Mutations in a nanobody directed at a DUF4325 domain protein

A tryptophan, set in a helix among glutamates, marks the site studied here on the target, a DUF4325 domain-containing protein from Pseudomonadota. The binder is a 116-residue nanobody. All structures and outcomes below are model predictions, untested by experiment.

Target sequence: MEYSGNIMTNQKIITVVKDYSKSPYGRYSNEVQAGEEDTTGERFRKELLEPALHQYDYVIVDLTGYNRYARSFIDEAFGGLISSGAFTLHDLQQKLSYRHDDLPSIVELIRSRIEWAEEMRHIE

Starting nanobody: QLQLVESGGGLVQAGGSMRLSCAASGSLSGRATGWHRQAPGKQRELVAAIFKDETDYDDSVKGRFTISRDNTKNTVYLQMNSLKVEDTAVYYCARRASLRTDEAYWGQGTQVTVSS

A model of the two together, with the target as the first chain:
Amino acid sequence: MEYSGNIMTNQKIITVVKDYSKSPYGRYSNEVQAGEEDTTGERFRKELLEPALHQYDYVIVDLTGYNRYARSFIDEAFGGLISSGAFTLHDLQQKLSYRHDDLPSIVELIRSRIEWAEEMRHIE
Amino acid sequence: QLQLVESGGGLVQAGGSMRLSCAASGSLSGRATGWHRQAPGKQRELVAAIFKDETDYDDSVKGRFTISRDNTKNTVYLQMNSLKVEDTAVYYCARRASLRTDEAYWGQGTQVTVSS
Repeated sequence: MEYSGNIMTNQKIITVVKDYSKSPYGRYSNEVQAGEEDTTGERFRKELLEPALHQYDYVIVDLTGYNRYARSFIDEAFGGLISSGAFTLHDLQQKLSYRHDDLPSIVELIRSRIEWAEEMRHIE
Repeated sequence: QLQLVESGGGLVQAGGSMRLSCAASGSLSGRATGWHRQAPGKQRELVAAIFKDETDYDDSVKGRFTISRDNTKNTVYLQMNSLKVEDTAVYYCARRASLRTDEAYWGQGTQVTVSS
């Protein structure tokens, strides 16, 4: 679907603390302890982020509201977009943005984990 | 064209150690470099990778293998400790050519044979 001028972009905003978890944790769903809620990066990616990236022209992930994202969560949620084979860096540059209004370091971490995953895509 | 040459392979007893070297004809900084291996009858697999100051390892070698880089020598190393017979393979280094292509530069490989 394409529009021109001052038209709506078909976009989606995912607010992590509202749409997923107030305190997301963990990398893989199969590591979640019995009786614990699955708030892993794997579930976030597979159930929210990848579907949105396929359905919408542009996706914004707002990470504001939580300050303790683990590297492993970020790796799987965002680096996993590339390492799973679903997207390339070029795709994500066209379709994805992410923000954290309080912590620029989270934004930089996401960027670095996406870059790492892209680098690994061609030497595996 | 970047050239990669592996060396340091050979025969070693199980439990032993060996260091592989990957010498490059140009700078290895700025793009990822990885060590891969291919055992007889198996697909080639990534064993360890280094990009900037970050490293990662296949689960089968974590705690035993260490990848490192010396930018002054344009060389990447794989230190292999506590070697097992199942580590027997041809080891290759590879370096990503650029973000705009799906290409990597590959060495010709060095054989590592671990005897029991």

Numbering is sequential along each chain, and all mutations are in the binder. Initially, CDR2 lies against the target's tryptophan, Trp116, while CDR1 meets target Glu119 and CDR3 reaches target Glu118 through His122. Framework residues touch Ile123 and Glu124 at the end of the target chain.

Mutant 1. Arg96Phe replaces a CDR3 arginine that forms a salt bridge with target Glu118, hydrogen-bonds to its backbone and to His122, and rests against Glu119. The binder is predicted to end up binding worse than the starting design, which is kept. No reliable pose emerges, so the cause is uncertain; a bulky ring may fit this position poorly.

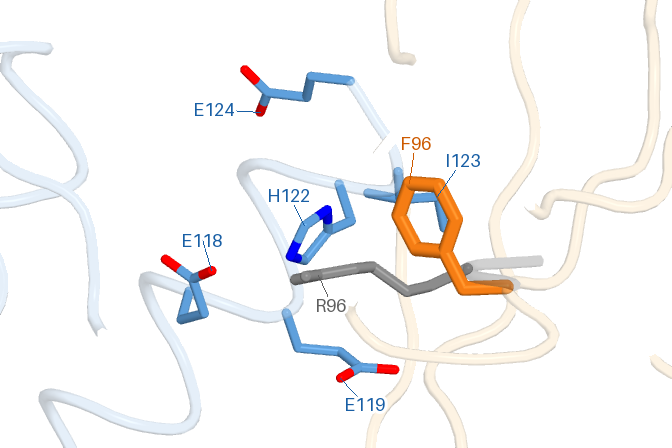
Arg96Phe, with the old side chain in gray, the new one in orange, and target residues including Glu118, Glu119 and His122 in blue. These views use one predicted model apiece and draw its polar contacts as dashes; the text follows the consensus of the predictions, so the two can differ.

Mutant 2. Asp102Thr removes a CDR3 carboxylate that pairs with target Arg121 and hydrogen-bonds to His122. The computed verdict is roughly neutral for binding, and the starting design stays. Threonine still lies against His122 without those polar bonds, suggesting that they add little.

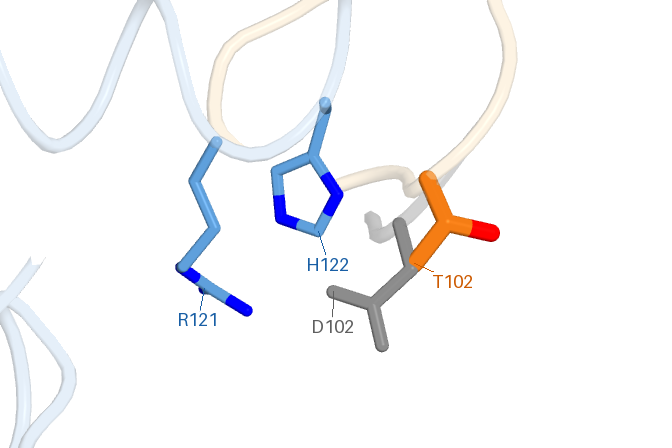
Asp102Thr beside target Arg121 and His122.

Mutant 3. Glu54Trp changes a CDR2 glutamate that forms salt bridges with target Arg71 and Arg113 and leans on Trp116. Predicted binding deteriorates, and glutamate is retained. The mutant cannot be placed with confidence. A large neutral ring probably leaves the target's arginines without a countercharge.

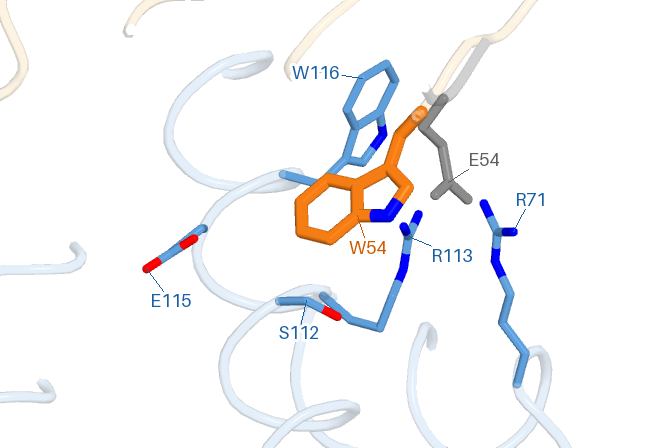
Glu54Trp with target Arg71, Arg113 and Trp116.

Mutant 4. Arg96Leu puts an aliphatic side chain in place of the arginine contacting target Glu118, Glu119 and His122. Modelled affinity falls relative to the starting design, and the mutation is dropped. The pose is unresolved. Leucine may give up the arginine's polar bonds without fitting well enough to compensate.

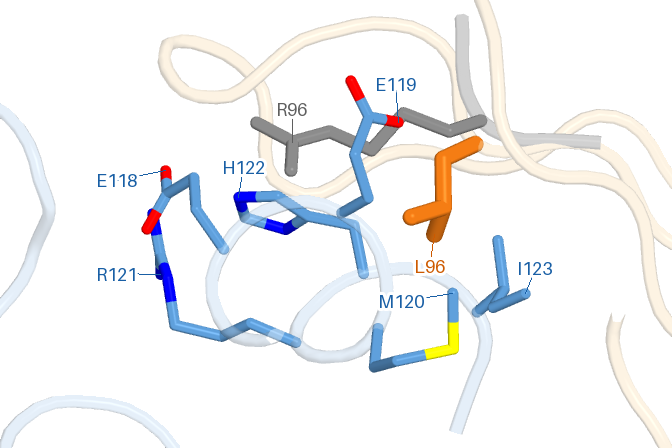
Arg96Leu laid onto the earlier design's pose, with target Glu118 through Ile123.

Mutant 5. Asp56Lys reverses the charge of a CDR2 residue whose only contact is with target Trp116. Predicted binding goes up sharply, making this the best design so far. Lysine lies along target Trp116 and Met120 and forms a salt bridge with Glu124, while binder Thr101 gains a backbone hydrogen bond to target His122. Both parts of lysine plausibly help: its hydrocarbon stem covers nonpolar surface, and its amine complements an acid that aspartate would repel.

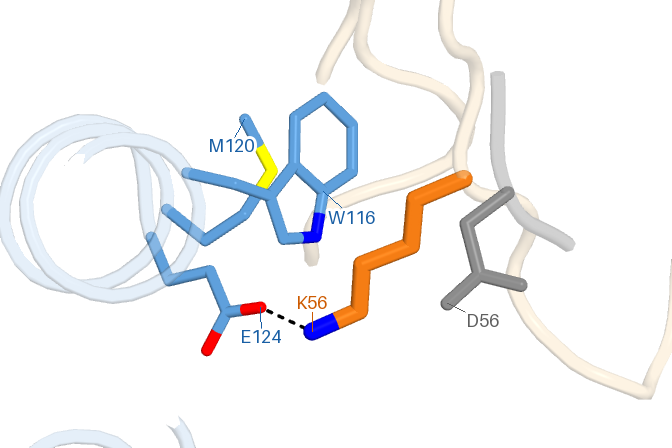
Asp56Lys with target Trp116, Met120 and Glu124.

Mutant 6. Asp102Gly, made with Lys56 in place, deletes a side chain that rests on target His122 and hydrogen-bonds to it. Predicted affinity is essentially unaltered, so aspartate stays. Glycine only grazes His122. Binder Arg96 loses target Glu118 but bonds to the His122 backbone, and binder Leu46 and Ala49 reach target Ile123. The side chain at 102 appears dispensable.

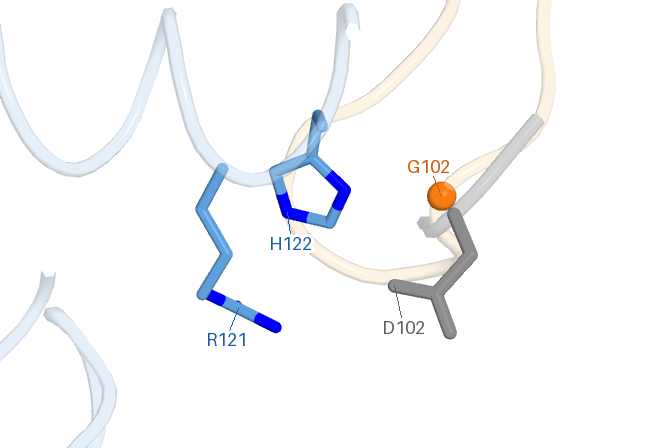
Asp102Gly near target Arg121 and His122.

Mutant 7. Phe51Leu removes a CDR2 ring seated against target Glu115, Trp116 and Glu119. The binder is expected to bind worse than the best design so far, which keeps phenylalanine. Leucine touches Trp116 and Glu119 but misses Glu115, which also loses its salt bridge with binder Lys52. Binder Thr101 loses its hydrogen bond, although Leu99 gains packing. The smaller side chain probably covers the helix less completely.

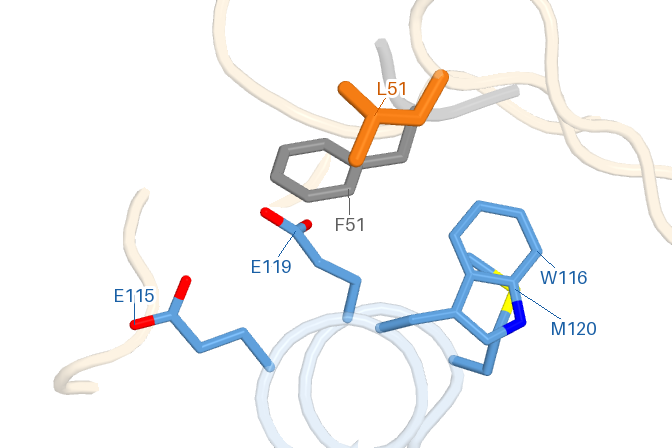
Phe51Leu against target Glu115, Trp116 and Glu119.

Mutant 8. Arg95Tyr alters a CDR3 arginine that only brushes target Ile123. The change is computed to be strongly destabilizing for binding and is discarded. No dependable pose is found, and the original contact does not explain so large a loss. Arginine may help shape the loop.

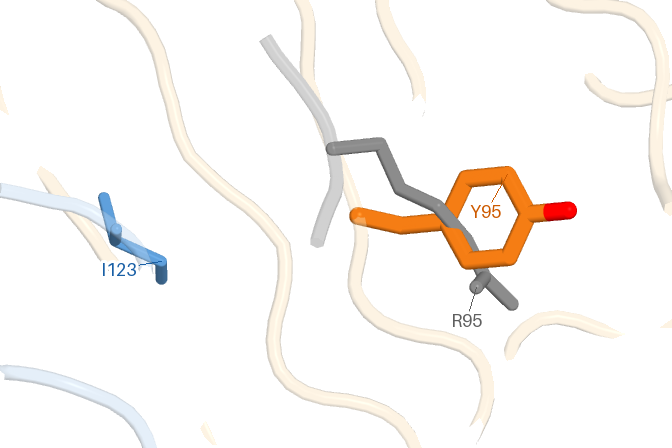
Arg95Tyr near target Ile123.

Mutant 9. Glu54Leu substitutes a nonpolar residue of similar size for the glutamate engaging target Arg71, Arg113 and Trp116. Predicted binding deteriorates severely versus the best design so far, and Glu54 remains. The binding geometry is uncertain. Since leucine and tryptophan both do poorly, lost charge is a likelier cause than bulk alone.

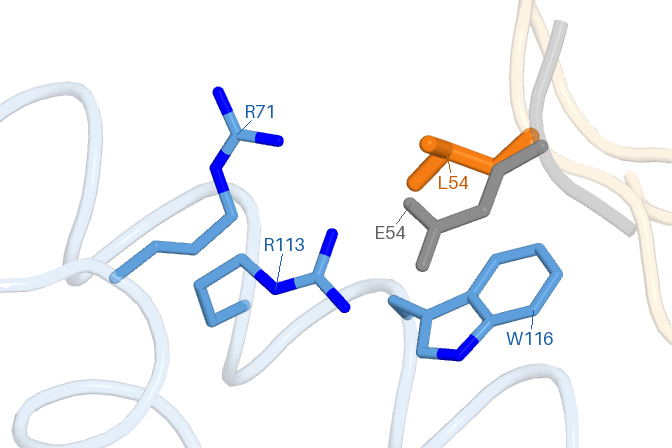
Glu54Leu with target Arg71, Arg113 and Trp116.

Mutant 10. Ala104Leu enlarges a CDR3 residue that has no consistent contact with the target. Modelled affinity rises, and Leu104 joins Lys56 in the best design so far. Leucine settles against target Ile123, while binder His36 stops packing there, Arg31 loses its salt bridge to target Glu119, and binder Arg96 releases the backbone of target Glu118. Extra nonpolar surface near the helix end seems to outweigh these losses.

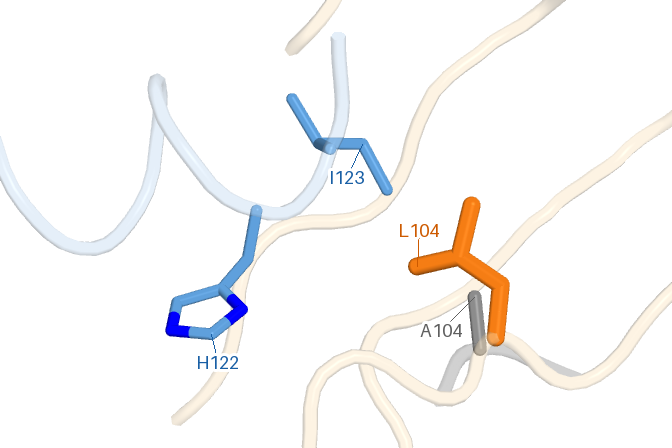
Ala104Leu beside target His122 and Ile123.

Mutant 11. Phe51Arg exchanges the ring on target Glu115, Trp116 and Glu119 for a positive side chain. Predicted binding goes down steeply, and the mutation is rejected. No trustworthy pose results. Despite the neighbouring acids, the position may need ring packing more than a complementary charge.

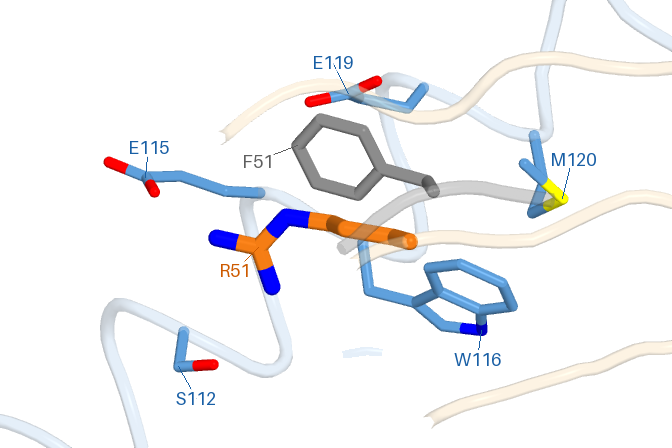
Phe51Arg with target Glu115, Trp116, Glu119 and Met120.

Mutant 12. Leu104His places a polar ring where leucine meets target Ile123. Predicted affinity is compromised, so leucine is retained. Histidine hydrogen-bonds to the backbone of target His122 and leaves Ile123, while target Glu119 switches its salt bridge from binder Arg96 to Arg31. A polar contact apparently does not replace nonpolar character here.

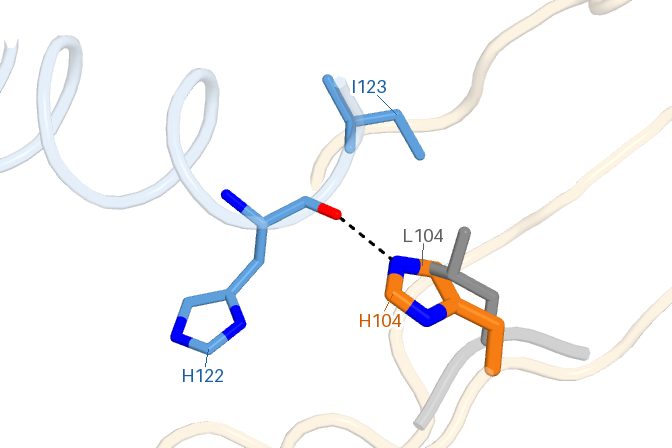
Leu104His beside target His122 and Ile123.

Mutant 13. Phe51Lys introduces a flexible amine in place of the ring covering target Glu115, Trp116 and Glu119. In the model, the binder ends up binding far worse, and Phe51 stays. Lysine touches Trp116 and forms a salt bridge with Glu119, but Glu115 loses both this position's packing and its pairing with binder Lys52. The new ion pair seems a poor exchange for a broad, rigid surface.

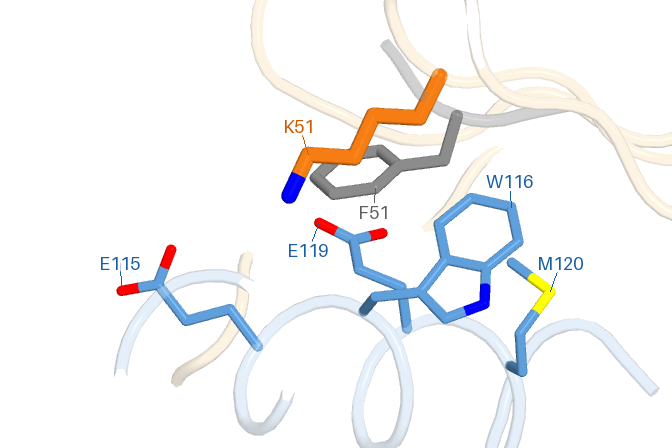
Phe51Lys against target Glu115, Trp116 and Glu119.

Mutant 14. Ala49Met lengthens a small CDR2 residue that sits against target Met120. The computed verdict is strongly destabilizing for binding, and alanine is kept. Methionine reaches target Trp116, Glu119, Met120 and Ile123, so lost contact does not explain the result. It may crowd a space where the two proteins need to approach closely.

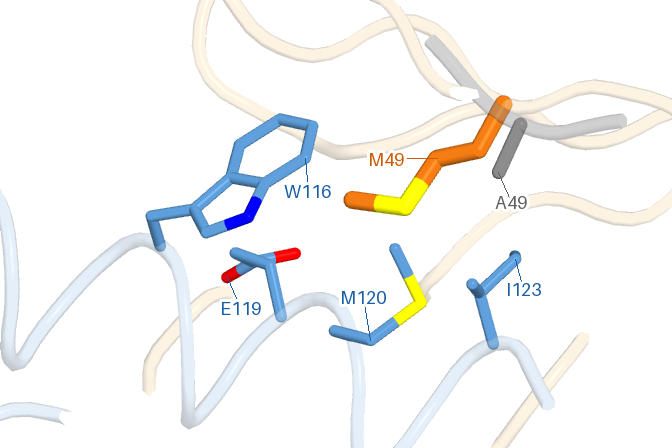
Ala49Met among target Trp116, Glu119, Met120 and Ile123.

Mutant 15. Phe51Thr puts a short polar residue where the ring spans target Glu115, Trp116 and Glu119. Predicted binding deteriorates greatly, leaving the best design so far unchanged. Threonine reaches only Trp116, binder Lys52 again loses target Glu115, and polar bonds rearrange around target Glu118 and Glu119. Threonine is probably too small to cover this face of the helix.

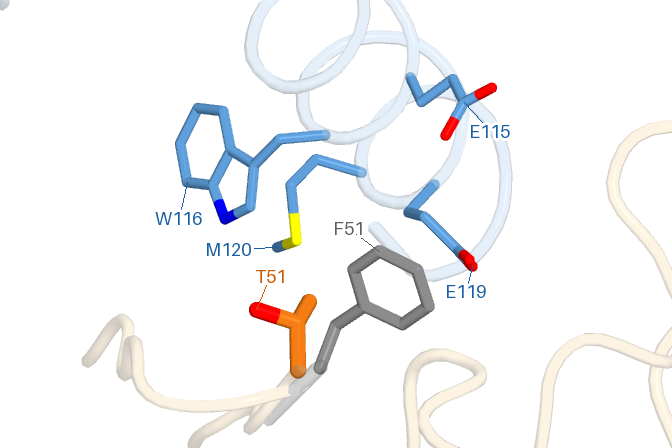
Phe51Thr with target Glu115, Trp116 and Glu119.

Mutant 16. Arg96Val shortens the arginine, which now forms salt bridges with target Glu118 and Glu119 and hydrogen-bonds to His122. Modelled affinity rises, and Val96 is carried forward with Lys56 and Leu104. Valine nestles against target His122 and Ile123. Binder Arg31 regains target Glu119, binder His36 and Ala49 close on target Ile123, and binder Asp102 leaves target His122. Compact valine may fit where phenylalanine and leucine do not, but those mutants lack Lys56 and Leu104, so shape and background cannot be separated.

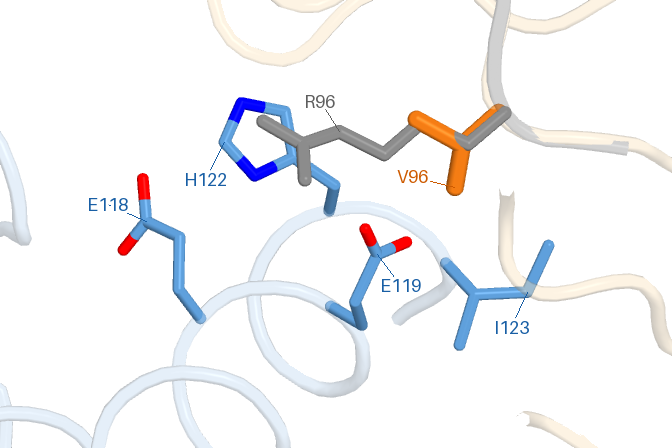
Arg96Val with target Glu118, Glu119, His122 and Ile123.

Mutant 17. Phe51Arg is now made alongside Val96, with the original ring still lying on target Glu115, Trp116 and Glu119. Predicted binding goes down sharply, and phenylalanine remains. This time arginine has a defined pose, touching Trp116 and forming salt bridges with Glu115 and Glu119. Binder Lys52 loses its own bridge, and binder Leu99 shifts from target His122 to Leu89, Glu115 and Glu119. Even well-paired charge appears unable to replace the ring.

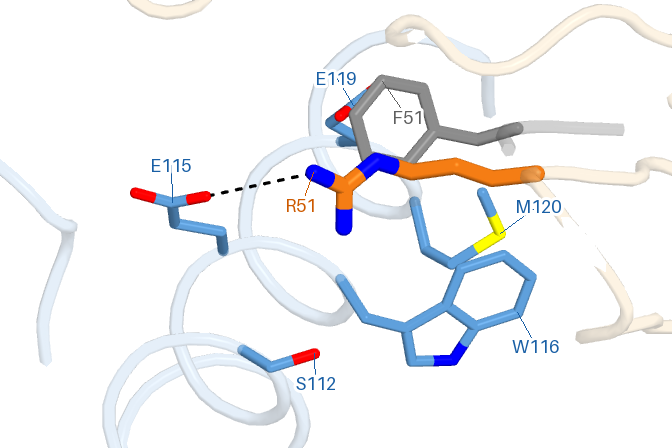
Phe51Arg beside target Glu115, Trp116, Glu119 and Met120.

Mutant 18. Leu104Val trims the leucine resting on target Ile123. Predicted affinity is about unaltered, and leucine is kept. Valine merely skims target His122, and neither it nor binder Ala49 holds contact with target Ile123. The benefit at 104 may therefore come from aliphatic character more than from that particular contact.

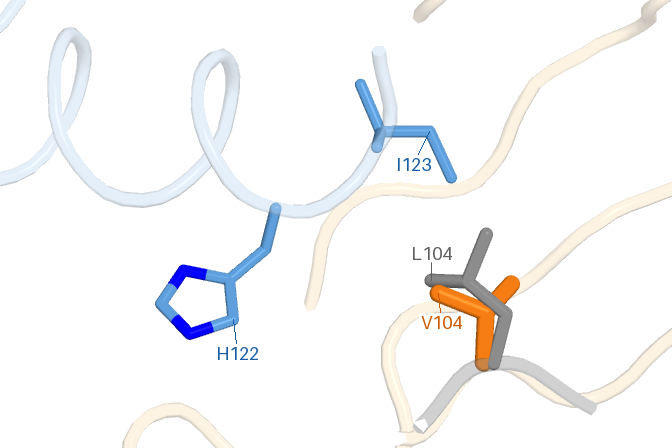
Leu104Val near target His122 and Ile123.

The best design overall carries Asp56Lys, Arg96Val and Ala104Leu. It is predicted to bind far better than the starting nanobody, through a confidently modelled interface.

Final nanobody: QLQLVESGGGLVQAGGSMRLSCAASGSLSGRATGWHRQAPGKQRELVAAIFKDETKYDDSVKGRFTISRDNTKNTVYLQMNSLKVEDTAVYYCARVASLRTDELYWGQGTQVTVSS

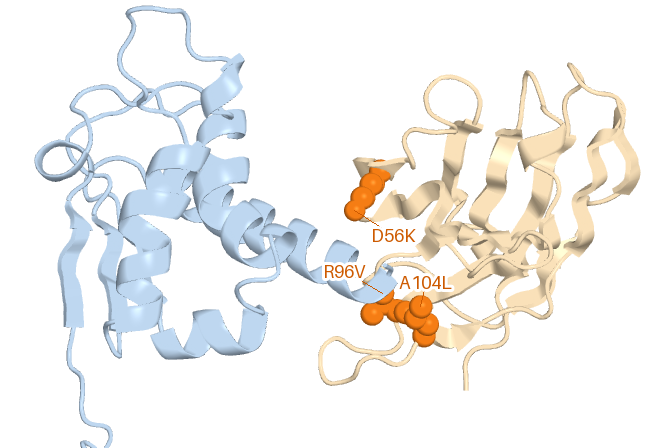
The final complex, with the target in pale blue, the binder in pale orange, and binder Lys56, Val96 and Leu104 as orange spheres.

The predictions favor a binder whose CDR2 packs around target Trp116 and matches the charges on either side. Position 51 does best with phenylalanine, lying across target Glu115, Trp116 and Glu119. Position 54 calls for an acid facing target Arg71 and Arg113, and position 56 for a long, positive side chain that passes over target Met120 to Glu124. Position 49 does better with alanine than with the longer methionine.

In CDR3, the predictions favor aliphatic residues near target His122 and Ile123: leucine or valine at 104, and valine at 96, at least with Lys56 and Leu104 present. Binder Arg95 is worth preserving despite its slight contact, whereas position 102 tolerates threonine or glycine. The predictions disfavor smaller or positive residues at 51, nonpolar residues at 54, tyrosine at 95, histidine at 104 and, in the starting background, leucine or phenylalanine at 96. Although the target helix is rich in glutamate, added positive charge is predicted to help opposite target Glu124 and to hurt where it displaces the ring on target Trp116.